The target was the cell shape determination protein CcmA from Bacillales.

Target sequence: MKKKKRKASAHLIDSLIGPGSEFEGVLQSEDNLRIDGRFNGSIESQGSVTIGESASCRSNISAKEVIVAGKVYGDVIAEGKLTITPSGQMYGDVYAGSLIIMEGGLLNGASRMEHAEAAGAASEQSEAAPSMQQPEAG

Starting nanobody, numbered sequentially rather than by an antibody scheme: QVQLVESGGGLVQAGGSLRLSCAASGIDLKLSVMAWYRQDPGKQRALVARIGPFGITNYDDSVKGRFTISRDNAKNTVHLQMNSLKPEDTAVYYCNAEDVFTGEDYWGQGTQVTVSS

In silico complex, binder last:
């Protein structure tokens, strides 16, 4: 097994950047991340990334799952699901296995749905909001 | 059909530099984790450097500070700048792309790097 990334020198916490705080840099984690403040930079997680309602991120984000409840300016690659909640506002392009935009959520940009072949589970995934699929080429 | 084509290898004196390039077709590198691996005869391929879809990089300890991986999504290419080369860096270098959605790996045919003392 090769180590693909540096260990964080501090333990991960539930909220990496609290409201009223600002950080600029690179975030790379093996675990789930939550951002509730301002962040400028790139984010890569082996788990989920949640952009909280009070967060504003100028960020490109790559993760297994992404939840946008705040503001994101940048592109998102979600290996599985991207969810934009009613308070979420995203400006940029989306590449996701599935995309859920809940009522009130905003996506201003192109979307491209990337599907891993999933045996026997064609679109019955739980969706609490209207399903909107906007392929990047369309 | 996905193709990765490496170039830029060759013979160089110890302390010298080389820049490897990998051009992709049939795959959008924007959606891939790109990497360079190297292989000595009779050994398994070993990771040299990787770069994620948004530019976050990781390096093997033996090359940190000497090698730099970069990507150019507009040209659909990835590069490895190799400085302060040592004879132990002699190997066949392979470009690798892993699609983040399918998990499929694609490999180039390799380019020889030989560092003479």
């Amino acid at each position: 097994m090769k180590k693909k990334k540096r260990k964080a020198s501090a333990h991960l916490i539930d909220s990496l950047i609290g409201p009223g705080s600002e950080f600029e840099g690179v975030l790379q984690s093996e675990d789930n991340l939550r951002i509730d403040g301002r962040f400028n930079g790139s984010i890569e997680s082996q788990g989920s990334v949640t952009i909280g309602e009070s967060a504003s991120c100028r960020s490109n984000i790559s993760a297994k799952e992404v939840i946008v409840a705040g503001k994101v300016y940048g592109d998102v690659i979600a290996e599985g699901k991207l969810t934009i909640t009613p308070s979420g506002q995203m400006y940029g392009d989306v590449y996701a296995g599935s995309l859920i935009i809940m009522e009130g959520g905003l996506l201003n940009g192109a979307s491209r749905m990337e599907h891993a072949e999933a045996a026997g589970a064609a679109s019955e995934q739980s969706e609490a909001a209207p399903s909107m699929q906007q392929p990047e080429a369309g | 059909q996905v193709q990765l084509v490496e170039s830029g290898g060759g013979l160089v004196q110890a302390g010298g530099s080389l820049r490897l390039s990998c051009a992709a077709s049939g795959i959008d590198l924007k959606l891939s984790v790109m990497a360079w691996y190297r292989q000595d005869p009779g050994k398994q391929r070993a990771l040299v450097a990787r770069i994620g879809p948004f530019g976050i990089t990781n390096y093997d300890d033996s090359v940190k500070g000497r090698f730099t991986i970069s990507r150019d999504n507009a040209k659909n290419t990835v590069h490895l700048q190799m400085n302060s080369l040592k004879p132990e860096d002699t190997a066949v270098y392979y470009c690798n792309a892993e699609d983040v959605f399918t998990g499929e790996d694609y490999w180039g045919q390799g380019t020889q790097v030989t560092v003479s003392s």

All structures and binding effects described here came from computation, not experiment.

The first variant changed Ile56 to Val in the nanobody's CDR2. The isoleucine lay against target strand residues Val26, Gln28, Ser42, Ile43 and Glu44. Predicted affinity fell sharply relative to the starting design, and the variant could not be placed reliably on the target. Valine keeps the branching and hydrophobicity of isoleucine but is one carbon smaller, so the patch probably needed the reach of the longer side chain.

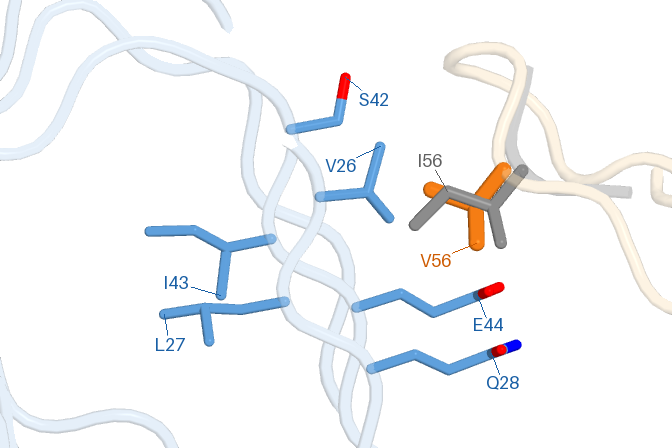
Ile56 to Val, with the old side chain in gray, the new one in orange, and target residues including Val26, Gln28, Ser42 and Glu44 in blue. Each close-up shows one of several predicted models, with close polar atoms joined by dashes; a bond that most other predictions lack is treated as absent in the text.

In CDR3, Phe101 to Asn replaced a ring that rested on the target's Ile77, Ala78, Glu79, Tyr95, Ala96, Gly97 and Glu114. This variant was a far poorer predicted binder than the starting design. No dependable binding geometry emerged, but a small polar amide would be unlikely to cover the broad, partly nonpolar surface that the ring had occupied.

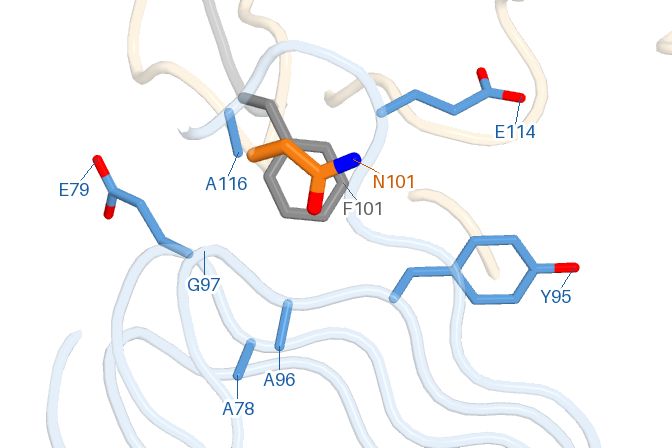
Phe101 to Asn among target residues including Ala78, Glu79, Tyr95 and Glu114.

Arg50 to His and Asn58 to Asp were tried together in CDR2. Arg50 had formed a salt bridge with the target's Glu44, and Asn58 a hydrogen bond to its Gln28. The pair ranked worse than the starting design, and the arrangement of the complex was uncertain. Histidine is shorter than arginine and mostly neutral, while aspartate adds negative charge to a region facing a glutamate. Either change could have contributed.

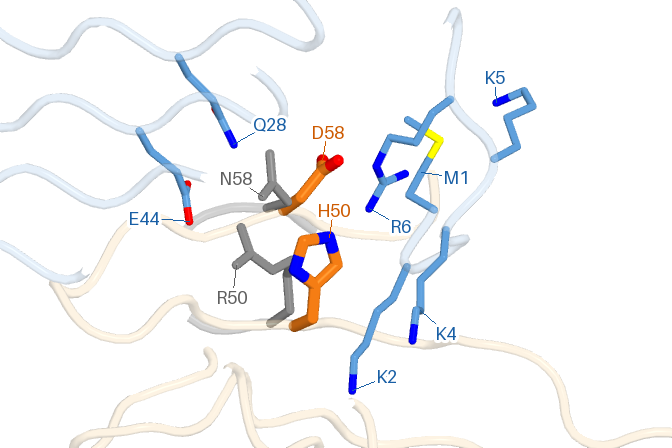
Arg50 to His and Asn58 to Asp, with the target's Gln28, Glu44 and several N-terminal residues.

Arg50 to Leu altered only the binder's salt-bridge partner for target Glu44. The substitution was predicted to destabilize the complex greatly, and the starting design was retained. Although the new contacts could not be established, leucine can neither pair with a carboxylate nor donate a side-chain hydrogen bond to it, which suggested that the charge pair mattered.

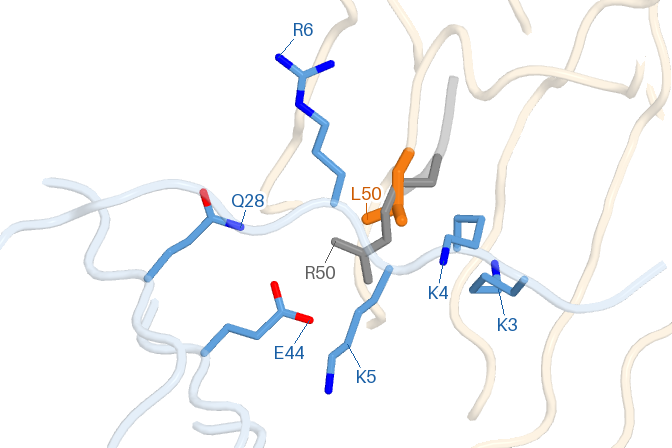
Arg50 to Leu, shown with target Gln28, Glu44 and the stretch from Lys3 to Arg6.

In CDR1, Lys30 to Ser shortened a side chain that both leaned on the target's Tyr95 and made a hydrogen bond to it. The variant ranked far worse than the starting design and had no convincing docked position. Serine can also form hydrogen bonds, but it probably lacked the length to reach the tyrosine and the hydrocarbon stem to lie against it.

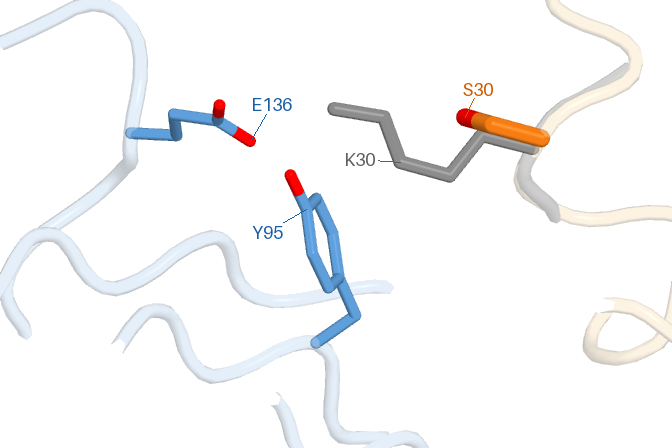
Lys30 to Ser, superimposed on the earlier design's pose, with target Tyr95 and Glu136.

Asp28 to Glu, also in CDR1, lengthened the acidic residue that formed a salt bridge with the target's Arg112. Predicted affinity rose, and this variant became the best design so far, with Glu28 carried forward. The glutamate paired with the same arginine, so the contacts alone did not explain the gain. Its extra methylene may have let the charges meet with less strain.

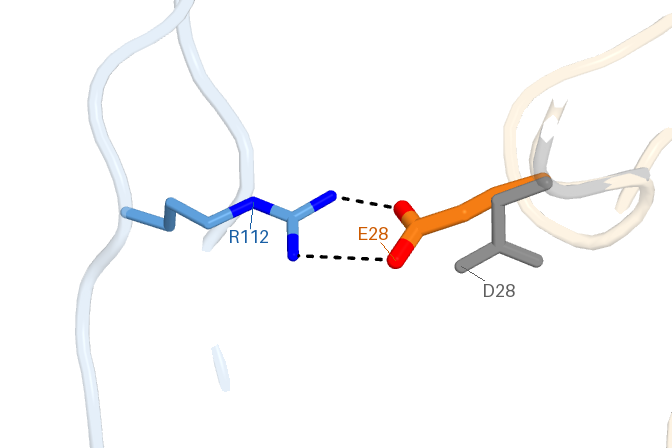
Asp28 to Glu beside target Arg112, with the old binder superimposed on the new pose.

On the Glu28 background, Pro53 to Gly was combined with Phe101 to Trp. Both original residues touched the target's Ile77, and Phe101 also met Ala78, Glu79, Tyr95, Ala96 and Glu114. The result was a much poorer predicted binder than the best design so far, with no trustworthy orientation on the target. Glycine may have loosened CDR2 and given up the proline's packing, or the larger indole may have fitted badly. The two effects could not be separated.

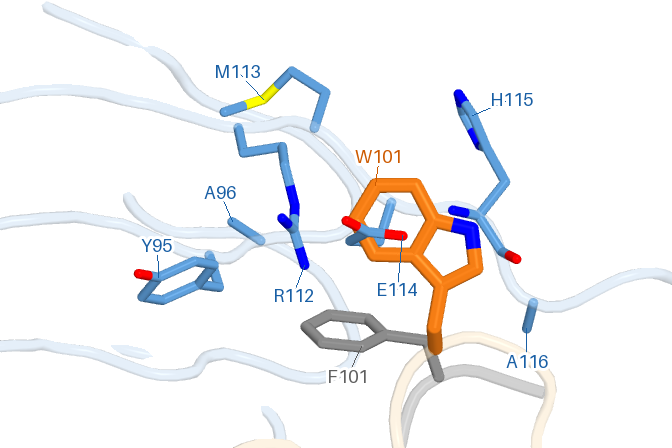
Phe101 to Trp, overlaid on the earlier design's pose, with target residues including Tyr95, Ala96, Arg112 and Glu114.

Val100 to Tyr and Phe101 to Lys changed neighbors in CDR3. The valine sat against target Glu79, at the edge of the Ile77 and Tyr95 patch covered by the phenylalanine. Together the substitutions were predicted to destabilize the complex severely, and the binding mode was left unresolved. A lysine might seem suited to the target's nearby Glu79 and Glu114, but it offers no flat face for packing. The added bulk of tyrosine could also have been responsible.

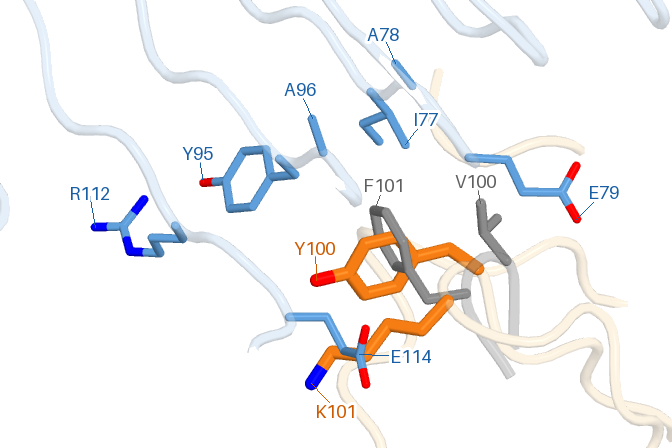
Val100 to Tyr and Phe101 to Lys, with target residues including Ile77, Glu79, Tyr95 and Glu114.

Ile56 to Val was then made in the Glu28 design, where the isoleucine contacted target Val26, Gln28, Ser42 and Glu44. It ranked far worse than the best design so far. The binder shifted on the target, and the valine kept Val26, Gln28 and Glu44 but lost Ser42. A large penalty on both backgrounds supported the inference that this site depended on the fuller shape of isoleucine.

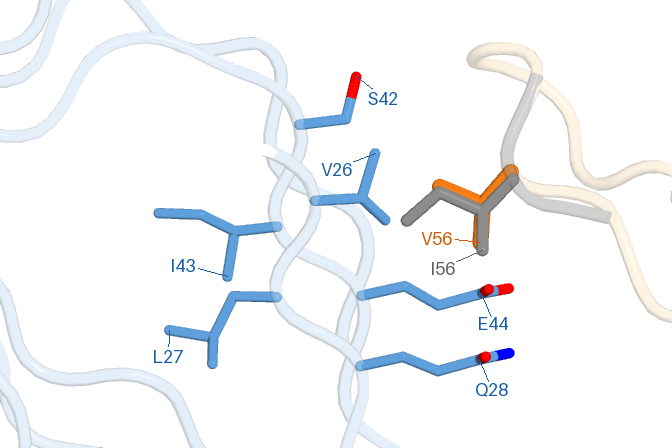
Ile56 to Val with the target segments Val26 to Gln28 and Ser42 to Glu44.

Gly52 to Ala added a methyl group to a CDR2 residue that only grazed the target's Glu44. Predicted affinity fell, so glycine was kept. Alanine made similarly marginal contact with Glu44, but the binder settled in a different position. The methyl may have disturbed the loop's conformation or its approach to the target without adding useful packing.

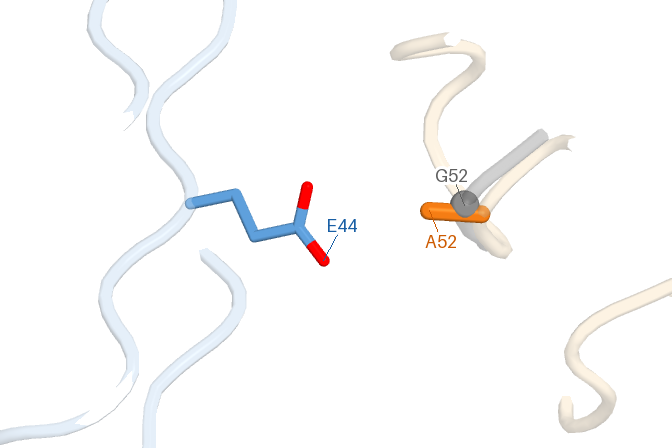
Gly52 to Ala near the target's Glu44.

Another variant paired Asp99 to His with Glu104 to Val in CDR3. Neither acidic residue had a consistent partner on the target. The combination was predicted to stabilize the complex, and both substitutions joined Glu28 in the best design so far. His99 brushed the target's Glu114, while Val104 still made no persistent contact, so direct interactions explained little. Removing two negative charges may have eased repulsion from target Glu79 and Glu114, or changed the loop's preferred shape. Neither substitution could be credited alone.

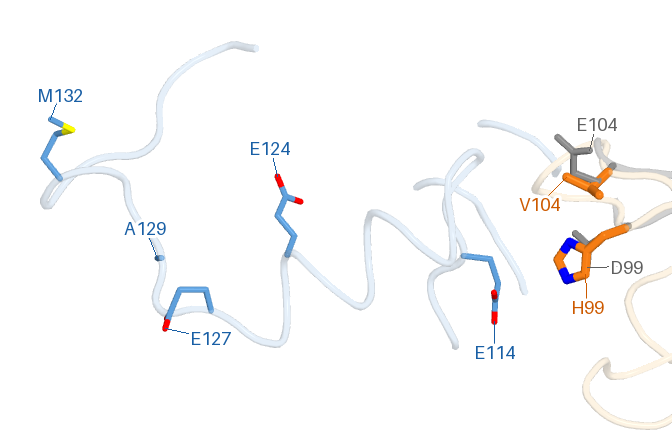
Asp99 to His and Glu104 to Val, with target Glu114, Glu124, Glu127, Ala129 and Met132.

From this design, Phe54 to Leu exchanged a CDR2 ring that spanned two target strands, touching Asn60, Ile61 and Ser62 on one and Asp75, Val76 and Ile77 on the other. Predicted affinity dropped steeply, and no reliable model of the complex was obtained. Hydrophobicity alone was apparently insufficient, perhaps because branched leucine could not lie across the strands as a flat ring did.

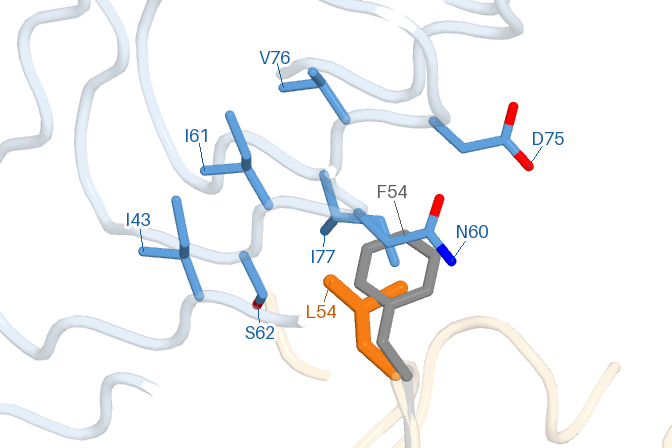
Phe54 to Leu, placed on the earlier design's pose, with target residues including Asn60, Ser62, Asp75 and Ile77.

Phe54 to His put a smaller, polar ring in place of the one bridging those same strands. This variant was a far poorer predicted binder than the best design so far. Histidine retained most of the packing partners, losing target Val76, and gained hydrogen bonds from its own backbone to target Ser42 and to the backbone of target Ile61. These evidently did not compensate. Taken with the leucine result, this suggested a need for a side chain that was both broad and nonpolar.

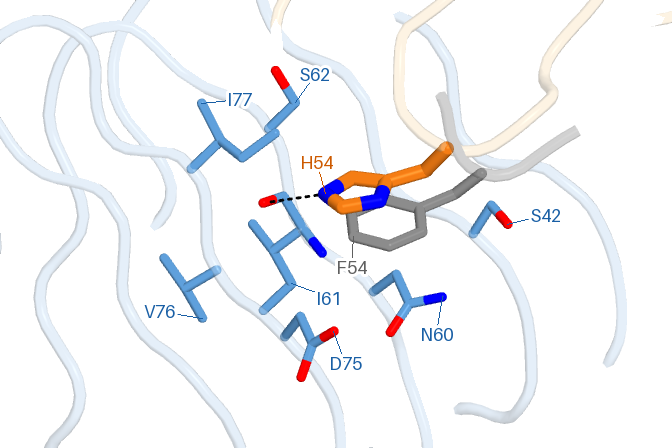
Phe54 to His among target residues including Ser42, Ile61, Val76 and Ile77.

Gly52 to Glu was tried with Phe101 to Tyr. The glycine lay just within reach of target Glu44, and the phenylalanine covered the surface around target Ile77, Tyr95 and Ala96. The variant ranked far worse than the best design so far, and its placement was uncertain. Glutamate could have brought both crowding and like-charge repulsion near Glu44, while the tyrosine hydroxyl might have lacked room or a partner. Whether tyrosine alone would have been tolerated remained open.

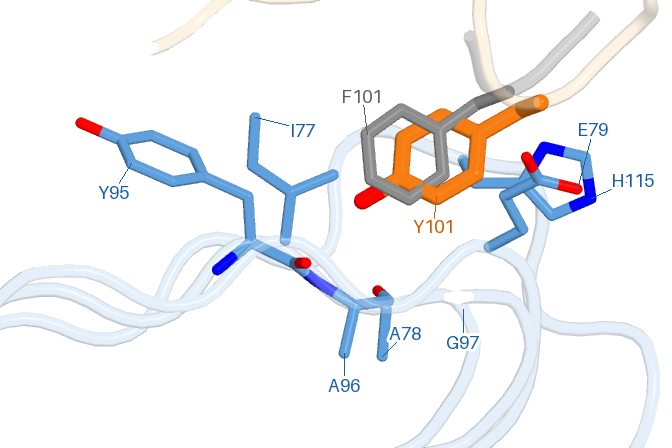
Phe101 to Tyr with target residues including Ile77, Glu79, Tyr95 and His115.

Leu31 to Met and Val100 to Ser involved CDR1 and CDR3, respectively. The leucine nestled against target Ile77, Tyr95 and Glu114, and the valine against target Glu79. The pair was predicted to destabilize the complex strongly and yielded no dependable contacts. Flexible methionine and small, polar serine might each have weakened the packing around the binder's Phe101, though their shares were unknown.

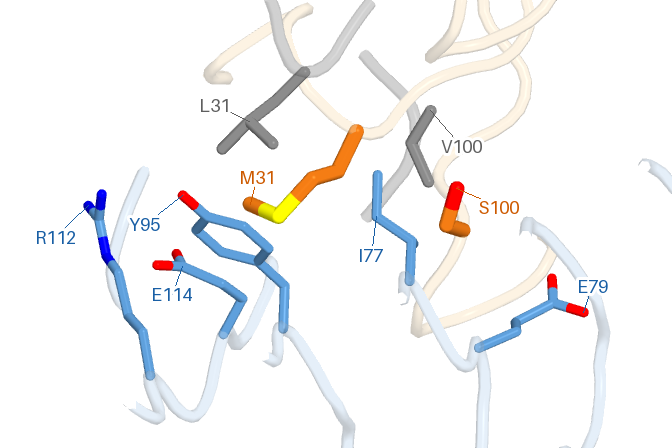
Leu31 to Met and Val100 to Ser, with target Ile77, Glu79, Tyr95, Arg112 and Glu114.

Phe54 to Ser and Phe101 to His replaced the rings covering the target's Asn60 and Tyr95 patches, which met at its Ile77. Predicted affinity fell far below that of the best design so far, and the binder had no well-defined position. Loss of broad nonpolar contact was the likely cause, in keeping with the earlier single substitutions at each site, although this variant isolated neither change.

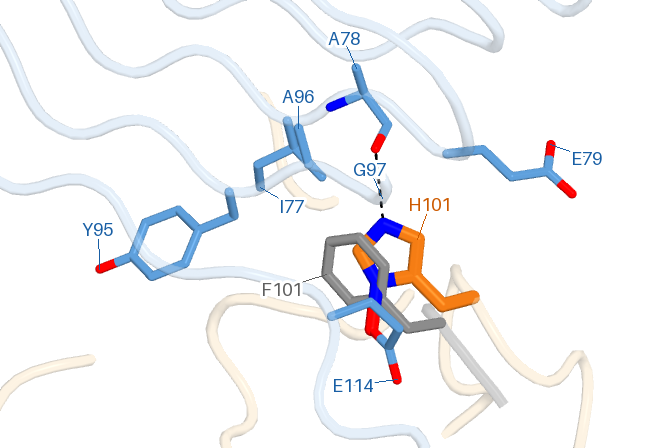
Phe101 to His with target residues including Ile77, Glu79, Tyr95 and Glu114.

The best design overall carried Asp28 to Glu, Asp99 to His and Glu104 to Val. It ranked far better than the starting nanobody, and its interface was predicted with moderate confidence.

Final sequence: QVQLVESGGGLVQAGGSLRLSCAASGIELKLSVMAWYRQDPGKQRALVARIGPFGITNYDDSVKGRFTISRDNAKNTVHLQMNSLKPEDTAVYYCNAEHVFTGVDYWGQGTQVTVSS

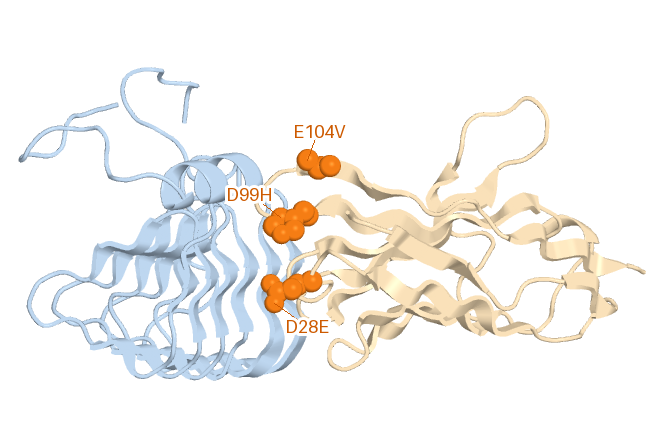
The whole final complex, with the target in pale blue, the binder in pale orange, and binder side chains Glu28, His99 and Val104 as orange spheres.

Taken together, the predictions favored a binder that covered the strands of CcmA with closely fitted nonpolar side chains. The binder's Phe54 lay across the target strands bearing Asn60 and Ile77, its Phe101 occupied the adjoining surface around Tyr95, and its Ile56 filled the patch between Val26 and Glu44. Phenylalanine was preferred at the first two positions and isoleucine at the third. Binder residues Leu31, Pro53 and Val100 added packing, though none was tested alone.

Around this core, the predictions favored long charged side chains on the binder: Arg50 for target Glu44, Lys30 for target Tyr95, and glutamate over aspartate at position 28 for target Arg112. The binder's Asn58 supplied a hydrogen bond to target Gln28, and a less acidic CDR3, with His99 and Val104 together, ranked better. The changes to avoid, by these predictions, were smaller or more polar replacements for either phenylalanine, trimming Ile56 or Lys30, losing the arginine at position 50, and adding a side chain at Gly52.